The target was the phosphorylated adapter RNA export protein from Oscillochloridaceae.

Target sequence: MRGSRQRDRRDREEQQRQAEIAQRQAVRKVRQTIEHIATTLGETEERQFAQITRVVEVCGVDESMSLLEETLQIEANGGMMTADGERRRSPGGAYMTLLKKRLKESGRKDDLKRII

Starting nanobody, numbered sequentially along the chain: QVQLVESGGGLVQAGGSLRLSCAASGSILGLGINGWYRQAPGKQRELVAAIYITGRTEYADSVKGRFTLSRDNAKNTVYLQMNSLKPEDTAVYYCNVFFKREYWGQGTQVTVSS

Computed backbone of the complex, before any changes:
């Protein structure tokens, strides 16, 4: 009946090992997401890359990827024009426009300040 | 090209403290994600601590409350303050920077004796 202490230690040790694996995978996922978004949008200059990094860190992997998918849909359907209608935004410009709209509409001004 | 130089490793008694430094050869602290990893003999390299471009930090559960990561932009240096060291913390500690690619230091040995 008193063997439960050894089982509890093994359970804690296995739980710690699984947490370490999950943390490594989460870090890798964040880095892969940043690189993927930046490469897909052609945002590879130093300032551009740092901005995409901030987007992923502030918004998280899922939201930042959702924005990318929306951007790619817009690009497939003729792209996004500037407000004055004079030119087509770059894919990165469209991404940032959608980001700003989403954050403003949800009242996340502090998040936007951390990115821009 | 970014080069990373670690320092501050060594031999210390259990319960002691060490401060690791990682100096970067460029002003990249505000542009990327910085971290410390460690690898003990026969084990896989594991994340110890990370500081993100926004300044947020993360720690491995095994070091929370004992290790503190900080960044000094003026010196282009990231620090890992390691307190209450245990023999289990014995490893080679590597500085890592992610900015467009990964950069790694050569590693510094930390040995904690009982």
């Amino acid at each position: 009946m008193r063997g439960s202490r050894q089982r509890d230690r093994r359970d804690r040790e296995e739980q710690q090992r699984q947490a370490e694996i999950a943390q490594r995978q989460a870090v890798r996922k964040v880095r892969q997401t940043i690189e993927h978004i930046a490469t897909t949008l052609g945002e590879t200059e130093e300032r551009q890359f740092a901005q995409i990094t901030r987007v992923v860190e502030v918004c998280g992997v899922d939201e930042s990827m959702s924005l990318l998918e929306e951007t790619l849909q817009i690009e497939a359907n003729g792209g996004m024009m500037t407000a004055d209608g004079e030119r087509r935004r770059s894919p990165g410009g469209a991404y940032m426009t959608l980001l700003k709209k989403r954050l403003k509409e949800s009242g996340r001004k502090d998040d936007l300040k951390r990115i821009i | 090209q970014v080069q990373l130089v670690e320092s501050g490793g060594g031999l210390v008694q259990a319960g002691g403290s060490l401060r690791l430094s990682c100096a970067a050869s460029g002003s990249i602290l505000g542009l990327g994600i910085n971290g410390w990893y460690r690898q003990a003999p026969g084990k896989q390299r594991e994340l110890v601590a990370a500081i993100y471009i926004t300044g947020r930090t993360e720690y491995a559960d095994s070091v929370k409350g004992r290790f503190t990561l900080s960044r000094d932009n003026a010196k282009n240096t990231v620090y890992l303050q390691m307190n209450s060291l245990k023999p289990e913390d014995t490893a080679v500690y590597y500085c890592n920077v992610f900015f467009k690619r990964e950069y790694w230091g050569q590693g510094t040995q930390v040995t904690v004796s009982s």

All structures and outcomes here were computed, with each design judged at its predicted interface, and none was measured.

The first mutant was Leu31Ile, in the binder's CDR1, where leucine grazed the target's Glu46 and Ala50. The sequence containing it was predicted to bind more loosely than the starting design. Isoleucine packed against both residues, so the contacts did not explain the loss.

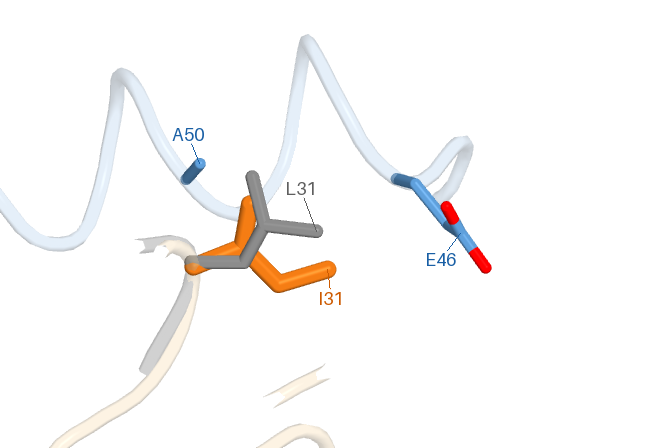
Leu31Ile beside target Glu46 and Ala50, with the old side chain in gray, the new one in orange and target residues in blue. Throughout, dashed lines are the polar contacts of just the one model drawn; a bond that most other predictions lack is treated as absent in the text.

Ile53Lys changed a CDR2 residue that lay against the target's Ala50, Thr53, Arg54 and Glu57, with a backbone hydrogen bond to Glu57. The prediction flagged a large possible affinity loss. No reliable pose emerged. Lysine probably fitted this stretch of helix poorly, and brought a positive charge near target Arg54.

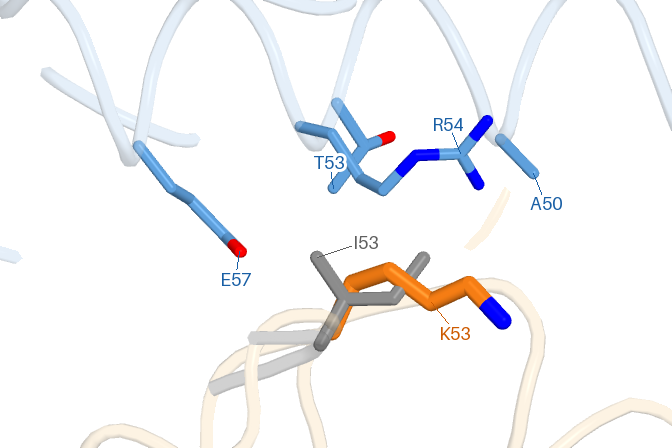
Ile53Lys with target Ala50, Thr53, Arg54 and Glu57.

In CDR3, Phe98Gln replaced a ring that rested on the target's Arg31, Ile34 and Phe49. Predicted affinity fell sharply, and the binder could not be placed with confidence. A polar amide was presumably a poor substitute for a broad, nonpolar face.

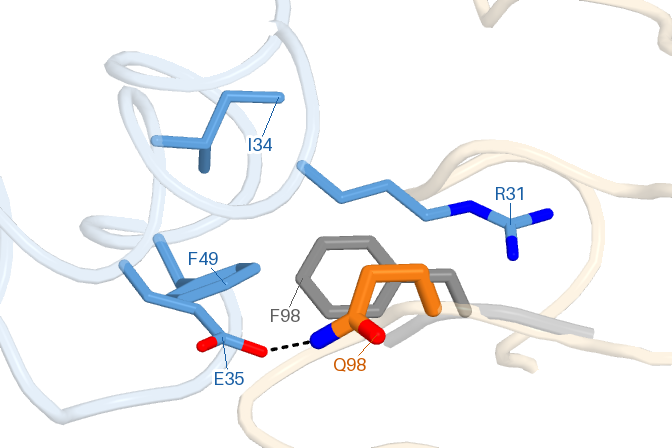
Phe98Gln with target Arg31, Ile34, Glu35 and Phe49.

The next mutant combined Leu31Arg with Glu102Asp. The leucine had only brushed target Glu46 and Ala50, while the CDR3 glutamate formed a salt bridge with target Arg31. This sequence was predicted to bind more tightly and became the current lead. The binder's new Arg31 packed against target Glu46 and formed a salt bridge with it, and Asp102 kept the existing bridge. The added charge pair was a plausible reason, but neither substitution was tried alone.

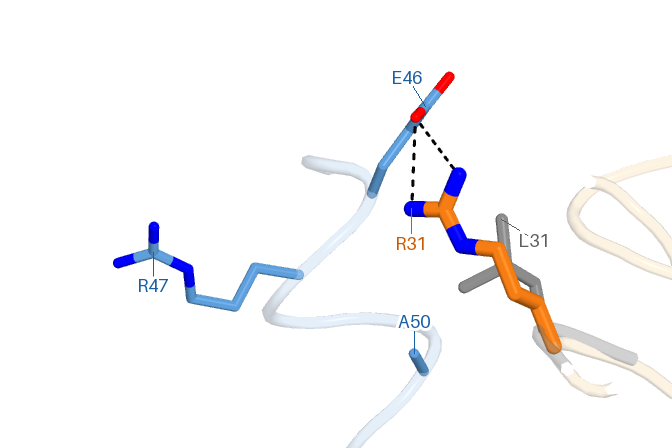
Leu31Arg with target Glu46, Arg47 and Ala50.

Arg56Tyr altered a CDR2 residue that had no lasting contact with the target. It was flagged for a large possible loss of affinity against the current lead. No dependable pose was found, and there was no lost contact at this position to account for that.

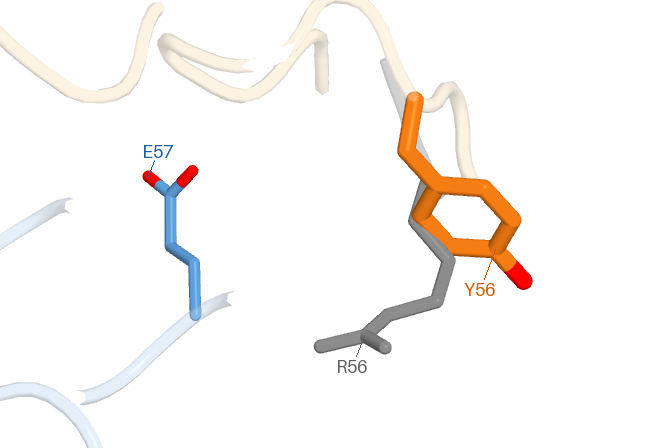
Arg56Tyr near target Glu57.

Arg56Leu exchanged the same arginine for an aliphatic side chain. Computed affinity decreased. Leucine just reached target Glu57, and binder Thr54 gained a hydrogen bond to that glutamate. Both replacements removed a positive charge near Glu57, so the arginine may have helped through longer-range attraction.

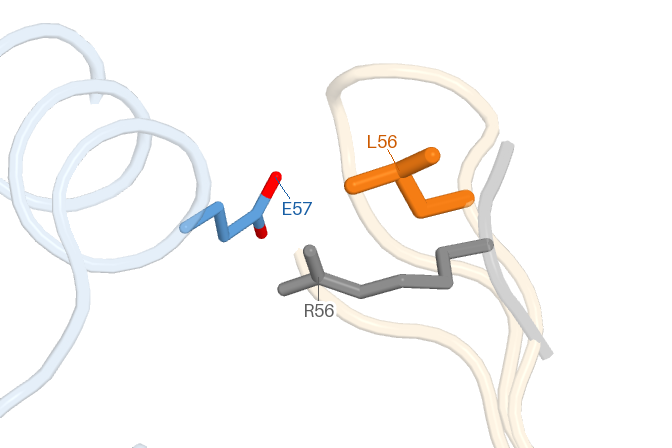
Arg56Leu near target Glu57.

Glu58Met and Asp102Asn came together. The binder's Glu58, in CDR2, had packed against target Val27, and Asp102 had held the salt bridge to target Arg31. The sequence containing both was predicted to bind far more loosely, and it yielded no trustworthy pose. Neutral asparagine could not keep a salt bridge, although the methionine may also have contributed.

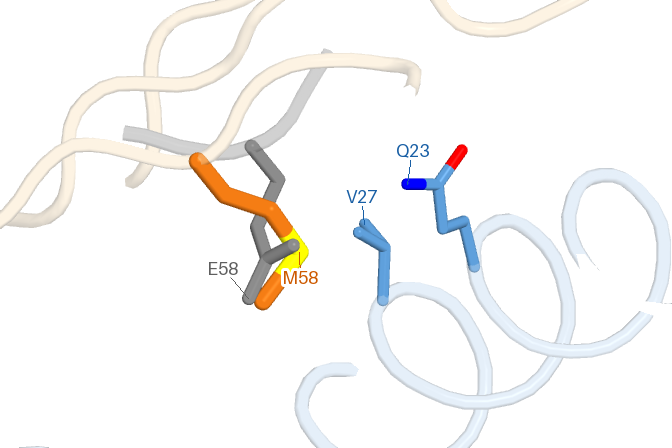
Glu58Met with target Gln23 and Val27.

Phe98Leu returned to the CDR3 ring, which in the current lead lay against target Arg31 and Phe49. The flag was for a steep possible drop in affinity. The complex could not be modelled with confidence. Hydrophobicity alone was apparently insufficient: a flat aromatic ring can stack with arginine or phenylalanine in a way leucine cannot.

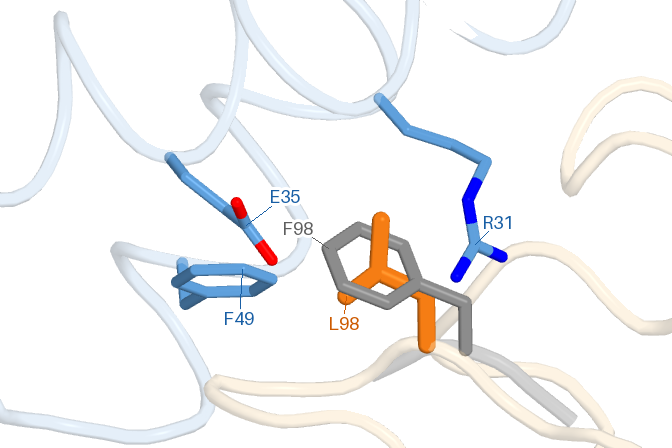
Phe98Leu with target Arg31, Glu35 and Phe49.

Asn96Thr changed a CDR3 residue that lightly touched target Arg31. Relative to the current lead, predicted affinity went down. Threonine made no persistent contact, and the binder's framework Glu46 lost a salt bridge to target Arg24. The shorter side chain may have let the binder settle differently.

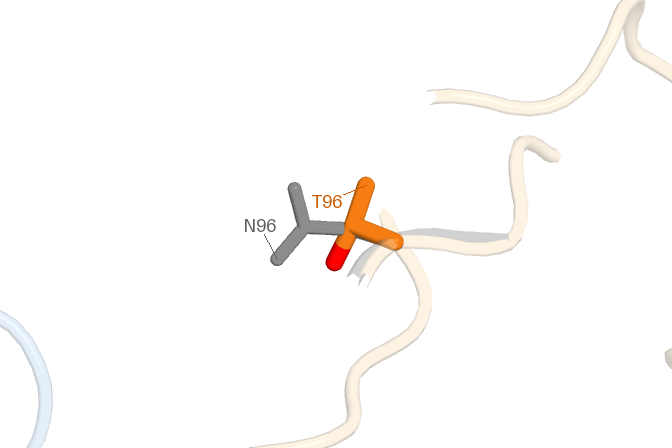
Asn96Thr, with the old binder laid onto the new pose and no target residue close enough to be drawn.

Phe99Asn replaced the CDR3 ring that covered target Glu46, Phe49 and Ala50. This mutant was predicted to bind more tightly and took over as the current lead. Asparagine packed only against target Glu46, to which binder Tyr103 gained a hydrogen bond. Meanwhile binder Arg31 lost its salt bridge, and binder Tyr37 its hydrogen bond to target Arg31. Asparagine's particular shape and polarity may have suited this spot, but the mixed changes offered no clear explanation.

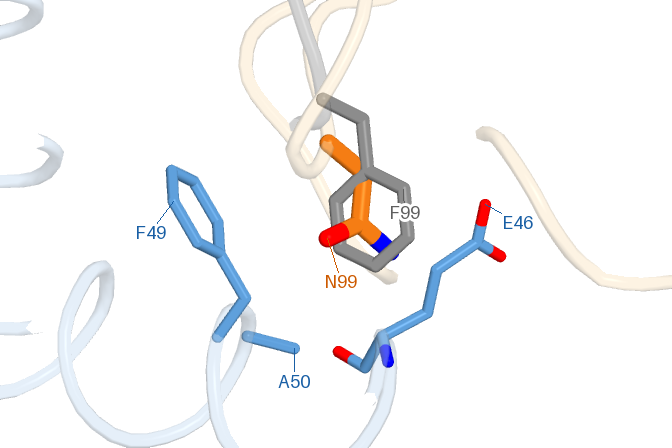
Phe99Asn with target Glu46, Phe49 and Ala50.

Tyr52Pro, in CDR2, replaced a tyrosine that leaned on target Glu57. The prediction flagged a possible affinity loss. Proline still touched Glu57, and binder Ile28 and Arg31 gained contacts with target Glu46. However, binder Ile53 lost its packing on Glu57, and binder Leu47 and Glu58 came away from target Val27. Proline's constrained backbone, or the missing ring, may have shifted the binder.

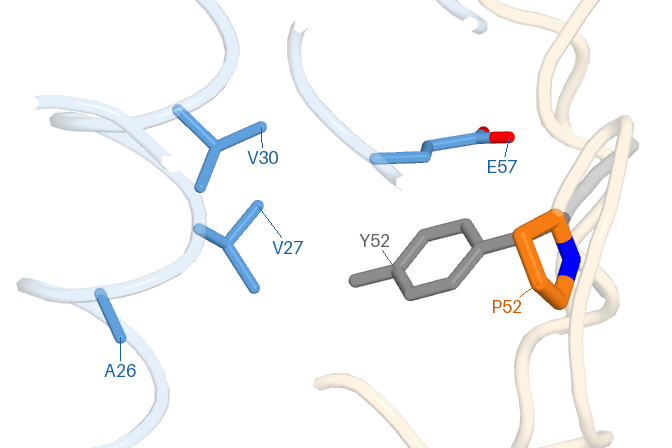
Tyr52Pro with target Ala26, Val27, Val30 and Glu57.

Another mutant paired Glu58Met with Phe98Asp. The glutamate had rested on target Val27, and the phenylalanine on target Arg31, Glu35 and Phe49. Predicted affinity dropped steeply, with no credible pose. Aspartate removed the ring and put a negative charge near target Glu35, a likely cause, although the methionine's share could not be separated.

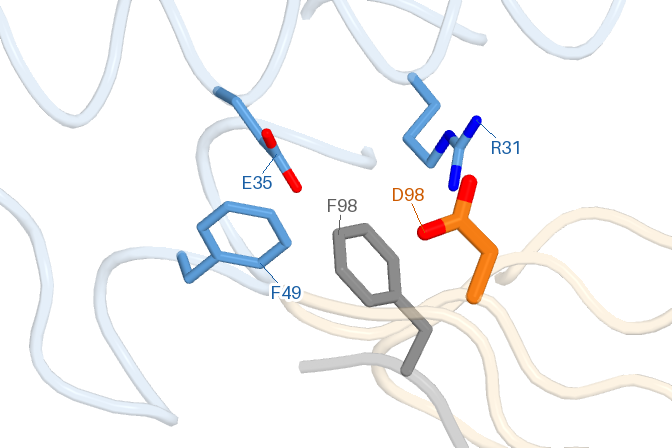
Phe98Asp with target Arg31, Glu35 and Phe49.

Lys100Pro changed a CDR3 lysine that hydrogen-bonded to the backbone of target Thr44 and packed against target Glu46 and Phe49. The sequence containing it was predicted to bind more tightly, and it became the current lead. Proline kept only the Phe49 contact, and binder Tyr103 lost its hydrogen bond. But three binder residues gained contacts with target Glu46: Asn99 bonded to its backbone, Arg31 recovered the salt bridge, and Ile28 packed against it. Proline probably held the loop in a shape that favored this arrangement.

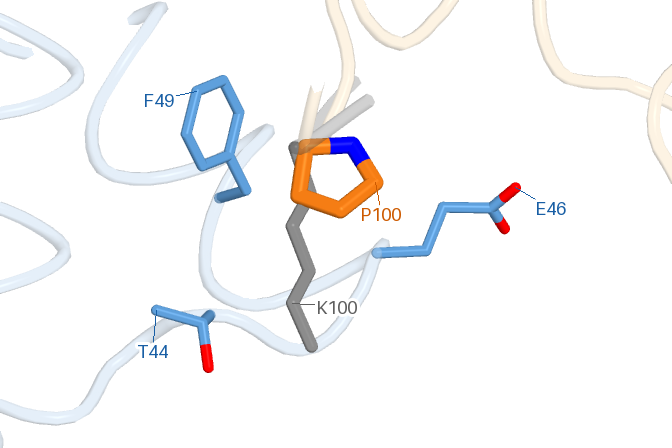
Lys100Pro with target Thr44, Glu46 and Phe49.

Asn99Phe and Pro100Gly were then made together. Both old residues had touched target Phe49, and the asparagine had also packed against target Glu46 and bonded to its backbone. The pair was flagged for a large possible affinity loss. Phenylalanine lay on target Glu46 and Ala50 without that hydrogen bond, and glycine scarcely reached Phe49. Binder Ile28 and Thr54 also lost contacts, though others appeared. A floppier loop and the missing bond could each have been responsible.

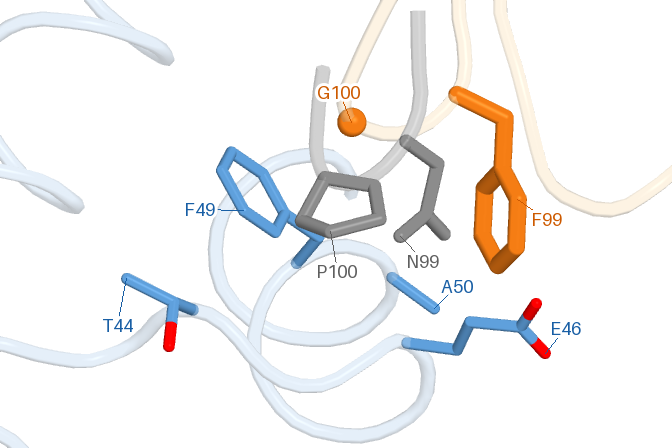
Asn99Phe and Pro100Gly with target Thr44, Glu46, Phe49 and Ala50.

Tyr52Asn with Phe98Ile exchanged two of the binder's rings, the first from target Glu57 and the second from target Arg31 and Phe49. Computed affinity fell far below that of the current lead, and no reliable pose was obtained. The result fitted the apparent need for a ring at position 98, but the substitution at 52 may have mattered too.

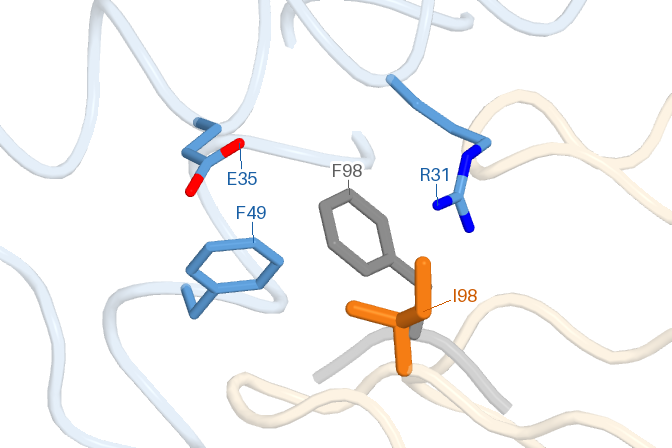
Phe98Ile, laid onto the earlier design's pose, with target Arg31, Glu35 and Phe49.

Asn99Thr replaced the asparagine that bonded to the backbone of target Glu46 and packed against that residue and Phe49. This sequence was predicted to bind far more loosely. Threonine only skimmed Phe49, and binder Ile28 left target Glu46, although new polar contacts formed with target Arg24 and Arg31. Being small and polar was apparently not enough, and the reach of asparagine's amide probably mattered.

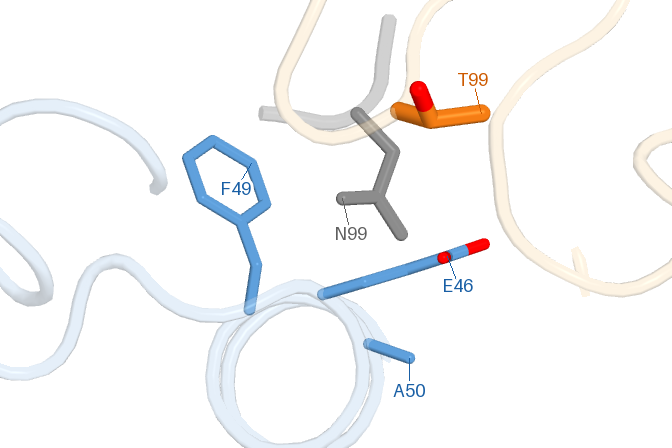
Asn99Thr with target Glu46, Phe49 and Ala50.

The best design overall was therefore the Lys100Pro mutant, which carried Leu31Arg, Phe99Asn, Lys100Pro and Glu102Asp. It was predicted to bind far more tightly than the starting nanobody, with a confidently modelled interface.

Final sequence: QVQLVESGGGLVQAGGSLRLSCAASGSILGRGINGWYRQAPGKQRELVAAIYITGRTEYADSVKGRFTLSRDNAKNTVYLQMNSLKPEDTAVYYCNVFNPRDYWGQGTQVTVSS

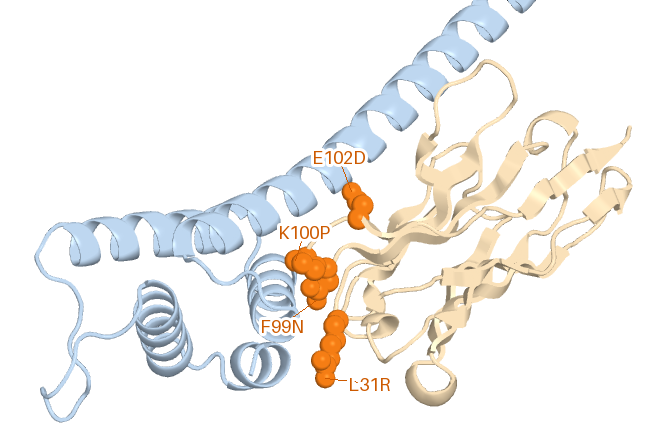
The whole final complex, with the target in pale blue, the binder in pale orange and the side chains that differ from the start as orange spheres.

So what did this target want from a binder? The predictions favored two nonpolar anchors on its largely helical surface: the binder's aromatic Phe98 against target Arg31 and Phe49, and its branched Ile53 against target Ala50, Thr53, Arg54 and Glu57. Around them they favored complementary charges, with binder Arg31 facing target Glu46 and an acid at binder position 102 facing target Arg31, although those two positions improved only as a pair.

In CDR3, they favored asparagine at 99, bonding to the backbone of target Glu46, followed by a rigid proline against target Phe49. Binder Tyr52 and Thr54 at target Glu57, Leu47 and Glu58 at target Val27, and Ile28 at target Glu46 completed the interface.

The changes to avoid in the binder, on these predictions, were a nonaromatic residue at 98, lysine at 53, threonine at 99, proline at 52 and isoleucine at 31. The predictions also favored keeping the binder's Arg56 and Asn96, even though they made little direct contact with the target.